# A nanobody against a Bacillales N-acetyltransferase domain

A tryptophan on one of the target's β-strands was the landmark of this site, with the nanobody's CDR3 loop lying against it. The target was an N-acetyltransferase domain-containing protein from Bacillales. Every structure and binding outcome described here was predicted by computation, and none was measured.

Target: MITNQQLVINNLEEKLKVFTHAVSGELTKEEDFIIANTDIPTDTFNVVLPKSPNIKNAGKIRHGIDNFSHKKYPFSIWIDAQYLTEDWTKLMQEYDLEEAERNVMMKLENTLNVGQRISDQLIITNVKNNEELLKYIDVFMSLFEGTPEKDALESYFNKFSQVKLGSEVQMFIGCIDEMPVTTGLLIESKDSYGIYDVMTKETFRGKGIGSEMFQFLLNQTTDKQKPVVLQASDDGKNIYKRFGFMDVGEMVVFE

Starting nanobody: QVQLQESGGGLVQPGGSLRLSCAASGDVPYFKAVGWYRQAPGHQRELVAVKIGKGLEIYTESVKGRFTISRDNARKMVYLQMNSLKPEDTAVYYCNALTYSPFLADPRSGTYWGQGTQVTVSS

The predicted pose of the binder on its target:
Amino acid sequence: MITNQQLVINNLEEKLKVFTHAVSGELTKEEDFIIANTDIPTDTFNVVLPKSPNIKNAGKIRHGIDNFSHKKYPFSIWIDAQYLTEDWTKLMQEYDLEEAERNVMMKLENTLNVGQRISDQLIITNVKNNEELLKYIDVFMSLFEGTPEKDALESYFNKFSQVKLGSEVQMFIGCIDEMPVTTGLLIESKDSYGIYDVMTKETFRGKGIGSEMFQFLLNQTTDKQKPVVLQASDDGKNIYKRFGFMDVGEMVVFE
Amino acid sequence: QVQLQESGGGLVQPGGSLRLSCAASGDVPYFKAVGWYRQAPGHQRELVAVKIGKGLEIYTESVKGRFTISRDNARKMVYLQMNSLKPEDTAVYYCNALTYSPFLADPRSGTYWGQGTQVTVSS
């Protein structure tokens, strides 16, 4: 029986697998952890994902983390709060990692009763070609305007190959008057759909556009019986409760 | 909505020191990166210092060794300690924060700017 937390973690594993492949990165998978290494100096996509409360492959996990440290590349550990055991906390102390985020894992049981989107101003399309991918990237990168992280993320997207993304990944752009203003990302794993990267350009925030994209993503699930999962900040979780999402766990981020 | 407010600017003699503060208010759970930028009259806004995550700090070359960025995550504060000030440091200084987390669905992620605080270095 797959737990609610495993629905979230397994969907995140699928995202890491597909997106690390899309940038020709290296995915290391063991029973007790996964490491995604993009070979780019950003902790946004260099991730350790524990899969067990106990470390069984200590030499392999240290080797993987040391690959980041040798290049002085930032990385993060995303861990189910239930896995915060002595094994993992000692490892985090060894690498001088500190808690940076504490996020809510949330689940919607199915999409049978999701209402229809009514607005006709926001036109949402699937990313199917390079032109549409550039629009998706434009919205994504707008979040980093004026920061040095933009250069590292440009390196990531320059390596990004949309042809390596499988059918389980659906990327969406939303436009107003043909201007790209919002993104959404829907990922299907075996037992759940996952929602990521509902992002809106600064000048268009606070106008309900993110909620319209979110509702659209819920309507794009083909298996209406399959649950949808996501992560939210504690202050952002009420947005999703209005759609019927419920708290199912906690994900902690160390950096 | 996130609001950033700078303080601590003013007039100082060459060789002096100032400490800029930036207070964040609103519903901000996490700063992925925080920074200080400056703009002198007739020039474009330029990076001064940025702190990414726990320990990565980047400074423009002209301020290395003189300026130090720091943050207090519990109080949502960002600081810039400016020592050995030069007339060339005269500018409006802007606080900047990036709120982003890569595996969340949160539509409120983005970059936020303060209103600016004037720093004037002159005899």

Numbering is sequential along each chain, with no antibody scheme. Each mutant was compared with its parent, the best design up to that point.

## CDR3 from its base to target Trp78

Pro107→Ser replaced a proline that rested on target Ile239. Predicted binding was preserved, and the parent was kept. The serine only grazed target Asp197, Val198 and Met199, so the Ile239 contact seemed dispensable.

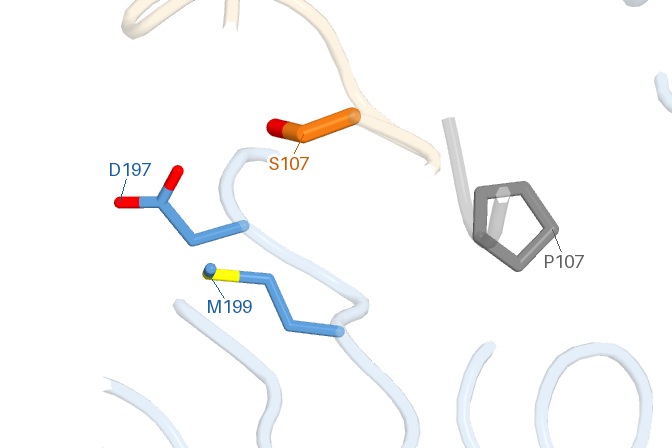
Pro107→Ser near target Asp197 and Met199, with the old binder laid onto the new pose, the old side chain gray, the new one orange and target residues blue. Here and below, any dashes link polar atoms that lie close in one sampled model; the discussion ignores those that don't recur across predictions.

Tyr100→Arg + Thr111→Asn changed a tyrosine that lay against target Thr44, Phe140, Phe144 and Met199 and hydrogen-bonded to Asp197, along with a threonine that made little contact. The model suggested that the pair severely hindered recognition, and it was dropped. No reliable pose emerged. A charge among those mostly nonpolar neighbors may have been costly, though neither mutation was tested alone.

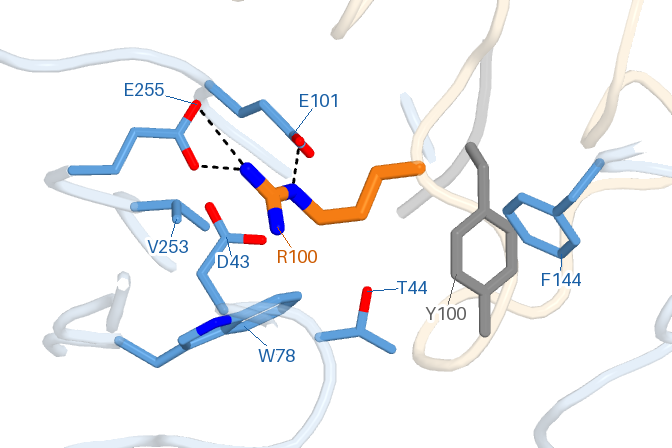
Tyr100→Arg with target Asp43, Thr44, Trp78 and Phe144.

Asn96→Ile altered a residue that just brushed target Thr147. The variant showed essentially unchanged predicted binding and was set aside. Isoleucine reached target Gly146, but a glycine probably offered little surface to bury.

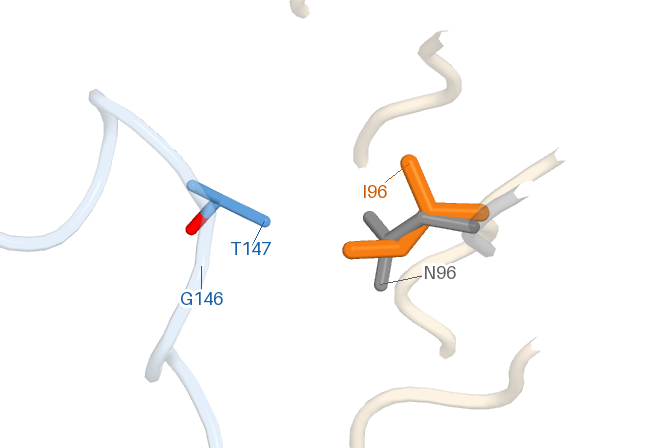
Asn96→Ile beside target Gly146 and Thr147.

Phe103→Asn + Thr111→Asn removed a ring that sat among target Leu12, Lys15, Leu16, Val47, Trp78 and Tyr196, and again replaced the loosely engaged threonine. Predicted binding moved upward, and this mutant became the parent. Binder Asn103 still touched target Leu12 and Trp78 and now hydrogen-bonded to Lys15, while binder Asn111 bonded to the backbone of target Glu145. Either polar contact could have helped. Since Asn111 was tolerated here, Arg100 looked the likelier cause of the earlier loss.

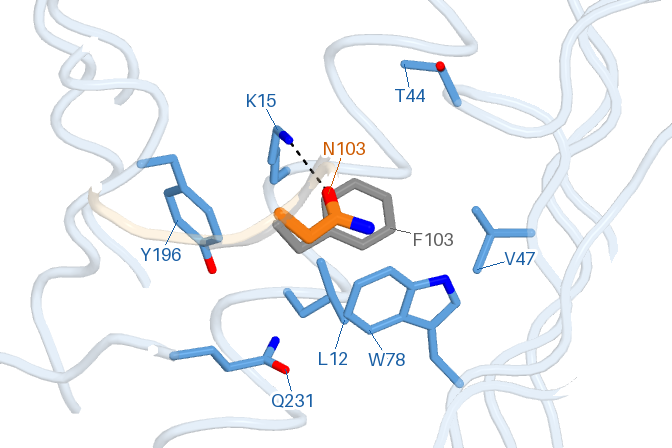
Phe103→Asn among target Leu12, Lys15, Val47, Trp78 and Tyr196.

Pro102→Trp + Asn103→Arg changed a proline that sat against target Thr44 and Trp78, and the asparagine bonded to target Lys15. With both introduced, the nanobody was predicted to bind far more weakly, so the parent stayed. The new tryptophan contacted target Thr44 and Phe140 but not Trp78. The arginine touched Trp78 but lost Leu12 and Lys15. Extra bulk, or a positive charge near the lysine, may have been responsible.

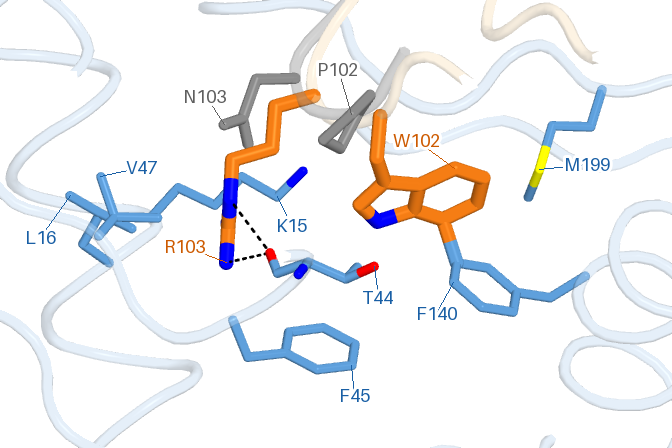
Pro102→Trp + Asn103→Arg with target Lys15, Leu16, Thr44 and Phe140.

Tyr100→Trp enlarged a ring that, in this parent, contacted target Thr44 and Phe144. According to the model, binding decreased sharply, and the mutation was discarded. Tryptophan added target Phe140 and Met199, while binder Tyr30 and Leu98 lost contacts elsewhere. The larger ring may have displaced the rest of the interface.

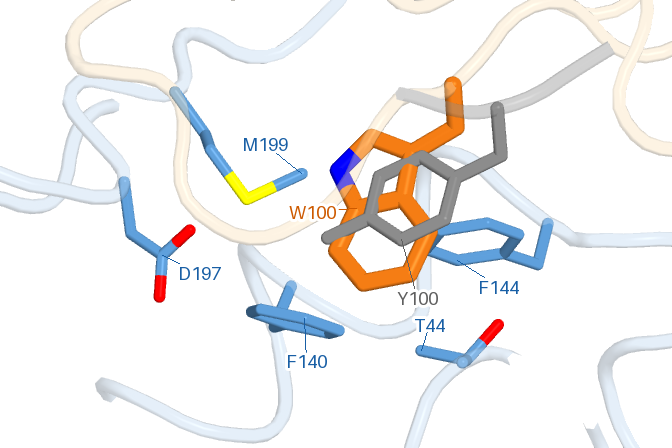
Tyr100→Trp among target Thr44, Phe140, Phe144 and Met199.

Pro102→Gly removed the ring lying against target Thr44 and Trp78. Predicted binding was badly impaired, and proline was retained. Glycine scarcely reached Trp78, and binder Ala105 lost its backbone hydrogen bond to target Asp197. Proline restricts backbone rotation, so it probably shaped the loop as well as filling space.

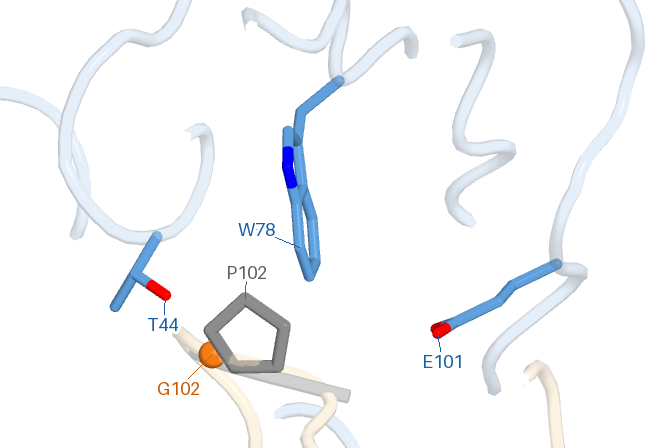
Pro102→Gly near target Thr44, Trp78 and Glu101.

## Around target Phe144 and Asp197

Leu98→Phe + Ala105→Gly changed a leucine touching target Thr147 and Glu149, and an alanine touching target Leu230 and Tyr240. The model suggested enhanced recognition, and both mutations were carried forward. Phenylalanine added contact with target Phe144. Glycine gave up the side-chain contacts but kept the backbone hydrogen bonds to target Asp197, Val198 and Gln231. Aromatic packing was a plausible source of the gain, although the pair was not separated.

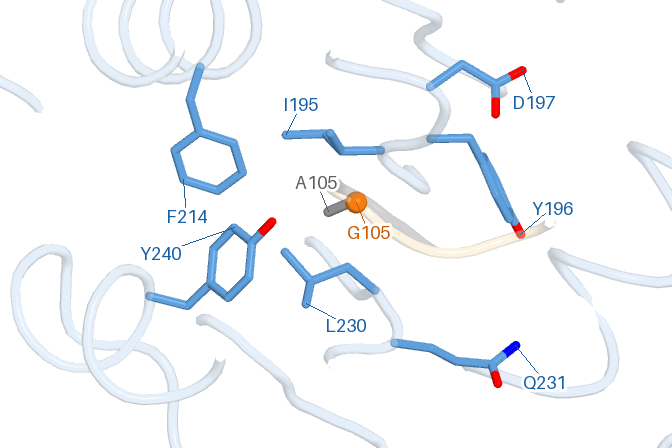
Ala105→Gly with target Asp197, Leu230, Gln231 and Tyr240.

Asp106→Glu lengthened a residue that lay against target Tyr240 and hydrogen-bonded to it through both side chain and backbone. The variant showed much the same predicted binding and was not adopted. Only the backbone bond survived, suggesting that the side chain contributed little.

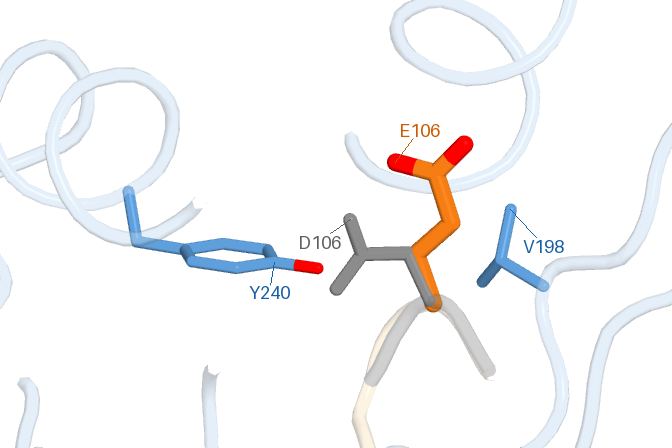
Asp106→Glu beside target Val198 and Tyr240.

Pro107→Trp replaced a proline now resting on target Asp197 and Met199. Predicted binding moved downward, leaving the parent in place. Tryptophan bonded to Asp197 and spread onto target Thr44, Phe140, Leu143 and Phe144, while binder Tyr100 lost target Met199 and binder Pro102 lost target Thr44. Unlike the small serine, it apparently competed with its own neighbors for space.

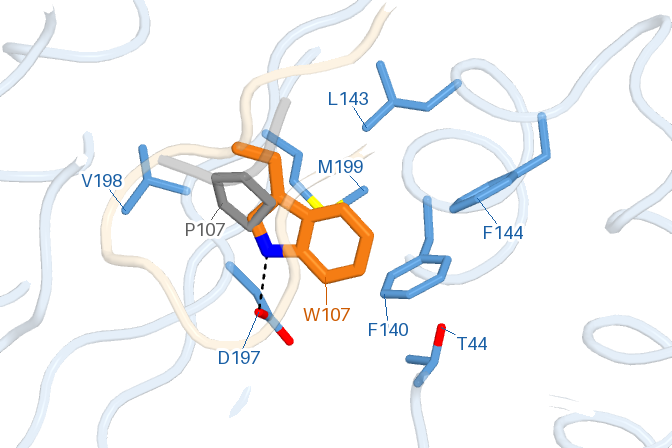
Pro107→Trp among target Thr44, Phe140, Phe144, Asp197 and Met199.

Asn103→Ser shortened the binder residue that touched target Leu12 and Trp78 and bonded to Lys15. With serine introduced, the nanobody became a much weaker predicted binder, and asparagine was kept. The Lys15 bond persisted, but the Leu12 contact vanished, as did the backbone bond from binder Gly105 to target Asp197. Phenylalanine and asparagine had both reached Leu12, whereas arginine and serine had not, so that contact may have helped seat the loop.

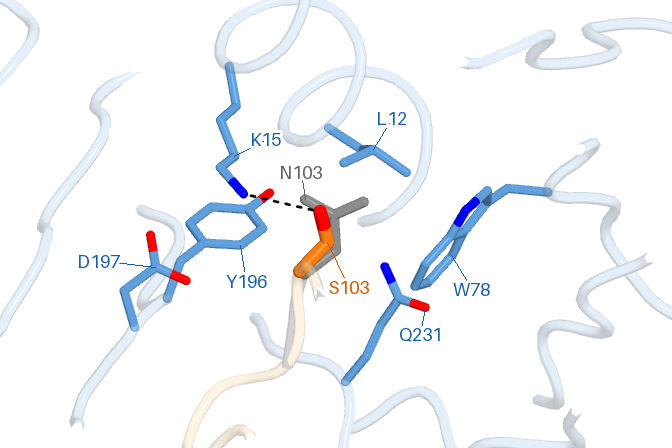
Asn103→Ser with target Leu12, Lys15, Trp78 and Asp197.

Leu104→Asp + Gly105→Leu changed a leucine lying against the target's Asn103, Gln231 and Ala232, and the adjacent glycine. Both had backbone bonds to target Asp197. According to the model, binding fell steeply, and the pair was rejected. The pose shifted and those bonds disappeared. Aspartate bonded to target Ser233, while the new leucine pressed against target Val198, Phe214 and Tyr240, among others. Added charge or bulk probably disrupted the close backbone pairing.

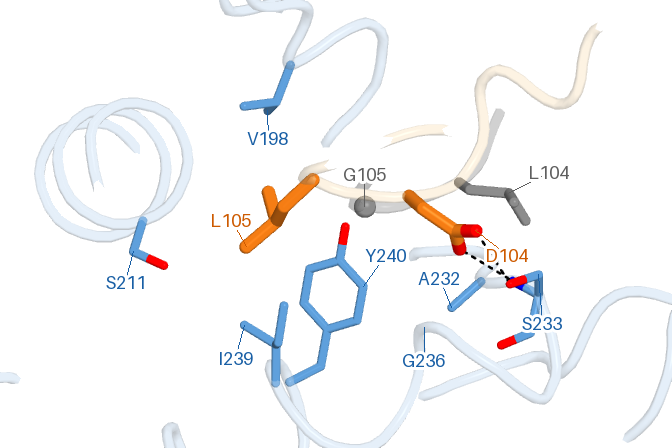
Leu104→Asp + Gly105→Leu near target Val198, Ser233 and Tyr240, with the old binder laid onto the new pose.

Asn96→Ser + Leu104→Glu altered an asparagine that grazed target Pro148, and the same leucine beside target Gln231 and Ala232. Predicted binding was severely impaired, and the parent remained. The model found no dependable pose. Binder position 96 had tolerated isoleucine, so suspicion fell on placing an acid at 104, close to target Asp197.

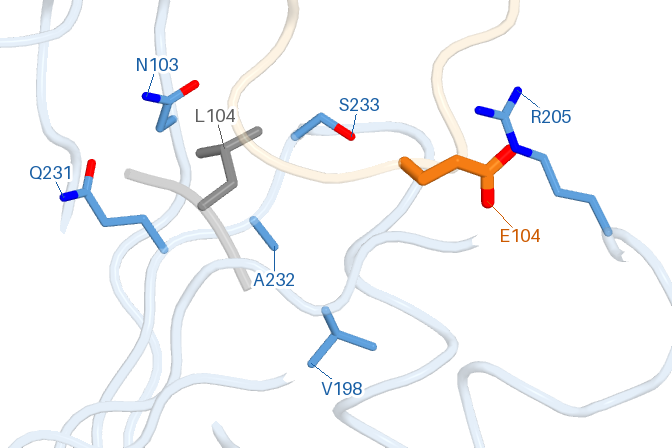
Leu104→Glu near the target's Asn103, Gln231 and Ala232, with the variant laid onto the parent's pose.

Gly105→Ala + Ser109→Arg changed the backbone-paired glycine and a serine that touched target Leu143 and bonded to its backbone. The model suggested no real effect on recognition, so neither was kept. Alanine regained target Leu230 and Tyr240 with the pairing intact, and arginine added a salt bridge to target Glu202. Binder position 105 seemed able to hold a methyl group, unless the two effects cancelled.

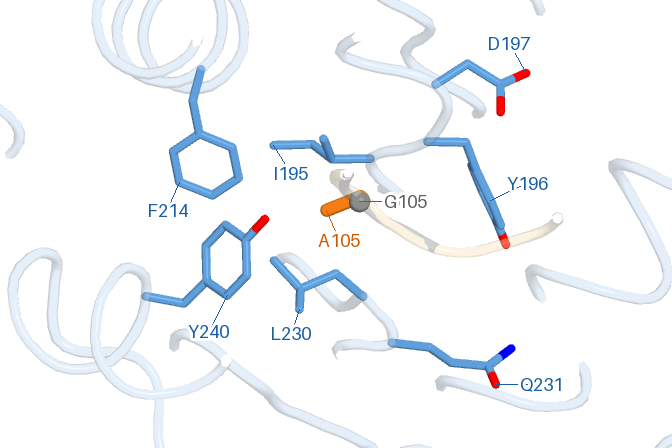
Gly105→Ala with target Asp197, Leu230, Gln231 and Tyr240.

Phe98→Tyr added a hydroxyl to the ring against target Phe144, Thr147 and Glu149. The variant showed similar predicted binding, and phenylalanine stayed. Tyrosine kept those contacts and touched target Pro148 but made no new hydrogen bond, so the shared ring probably did the work.

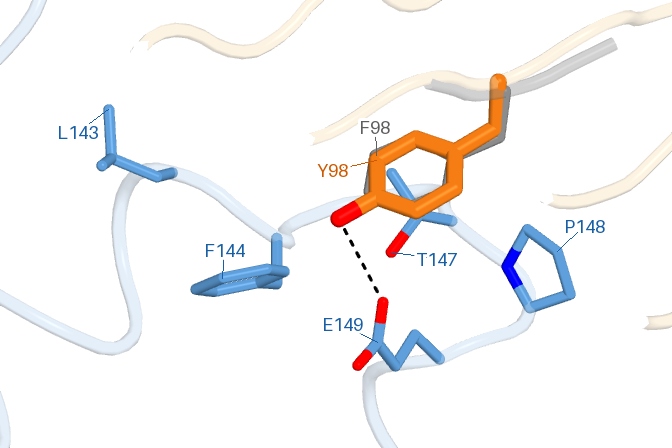
Phe98→Tyr among target Phe144, Thr147, Pro148 and Glu149.

## CDR2 and the edges of the site

Gly55→Leu put a side chain where glycine had hardly touched target Lys72. Predicted binding moved upward, and this mutant became the parent. Leucine settled against target Ser69 and Lys72, probably covering the nonpolar stem of the lysine. That apparently outweighed a lost salt bridge between binder Arg108 and target Asp235.

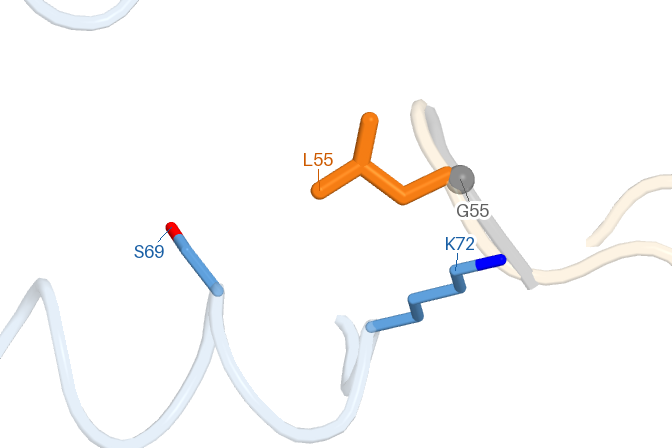
Gly55→Leu beside target Ser69 and Lys72.

Gly53→Met + Ser109→Arg changed a glycine that skimmed target Pro74, and the serine bonded to the backbone of target Leu143. With both introduced, the nanobody was predicted to bind more weakly, and they were dropped. Methionine contacted target Asp43, Pro74 and Glu255, but binder Lys32 lost its salt bridge to Glu255 and binder Leu55 lost target Ser69. Arginine paired with target Glu202 but also approached the like-charged Arg205. Because Arg109 had appeared in a neutral mutant, crowding by methionine seemed the likelier, though unproven, cause.

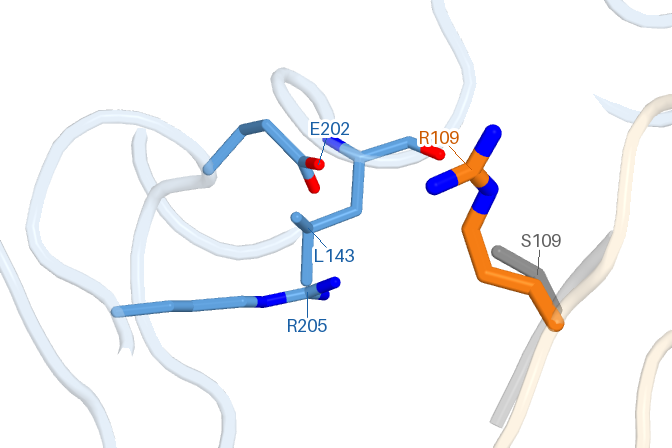
Ser109→Arg with target Leu143, Glu202 and Arg205.

## What the target wanted

The best design carried Gly55→Leu + Leu98→Phe + Phe103→Asn + Ala105→Gly + Thr111→Asn. It was predicted to bind far better than the starting nanobody, with a confidently modelled interface.

Final nanobody: QVQLQESGGGLVQPGGSLRLSCAASGDVPYFKAVGWYRQAPGHQRELVAVKIGKLLEIYTESVKGRFTISRDNARKMVYLQMNSLKPEDTAVYYCNAFTYSPNLGDPRSGNYWGQGTQVTVSS

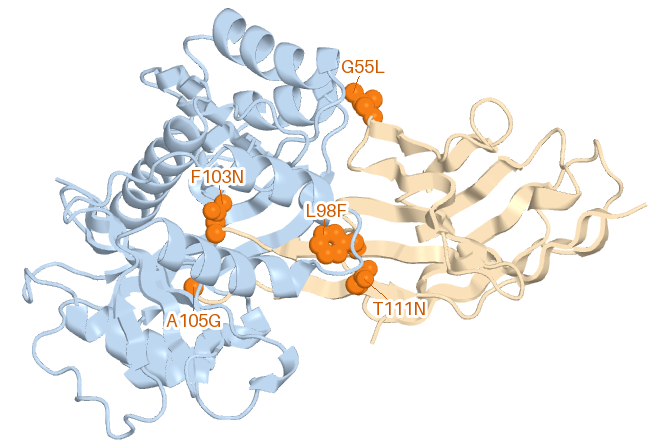
The final complex, with the target pale blue, the binder pale orange and side chains that differ from the start shown as orange spheres.

The predictions favored a closely fitted CDR3. Binder Tyr100 lay against target Phe144, Pro102 against target Trp78, and Asn103 reached both target Leu12 and Lys15. Binder Leu104, followed by glycine or alanine, allowed backbone pairing around target Asp197. Around that core, the predictions favored an aromatic ring at binder position 98 and leucine at 55. Binder Asn111, adopted only as part of a pair, bonded to the target's backbone, and the unmutated binder Lys32 and Lys54 supplied salt bridges.

They disfavored tryptophan at binder positions 100 and 107, glycine at 102 and serine at 103. Judging from paired mutations only, they also argued against arginine at 100 or 103, acids at 104, and bulk at 53, 102 or 105. Additional contacts often brought no predicted gain, particularly when neighboring binder residues lost theirs.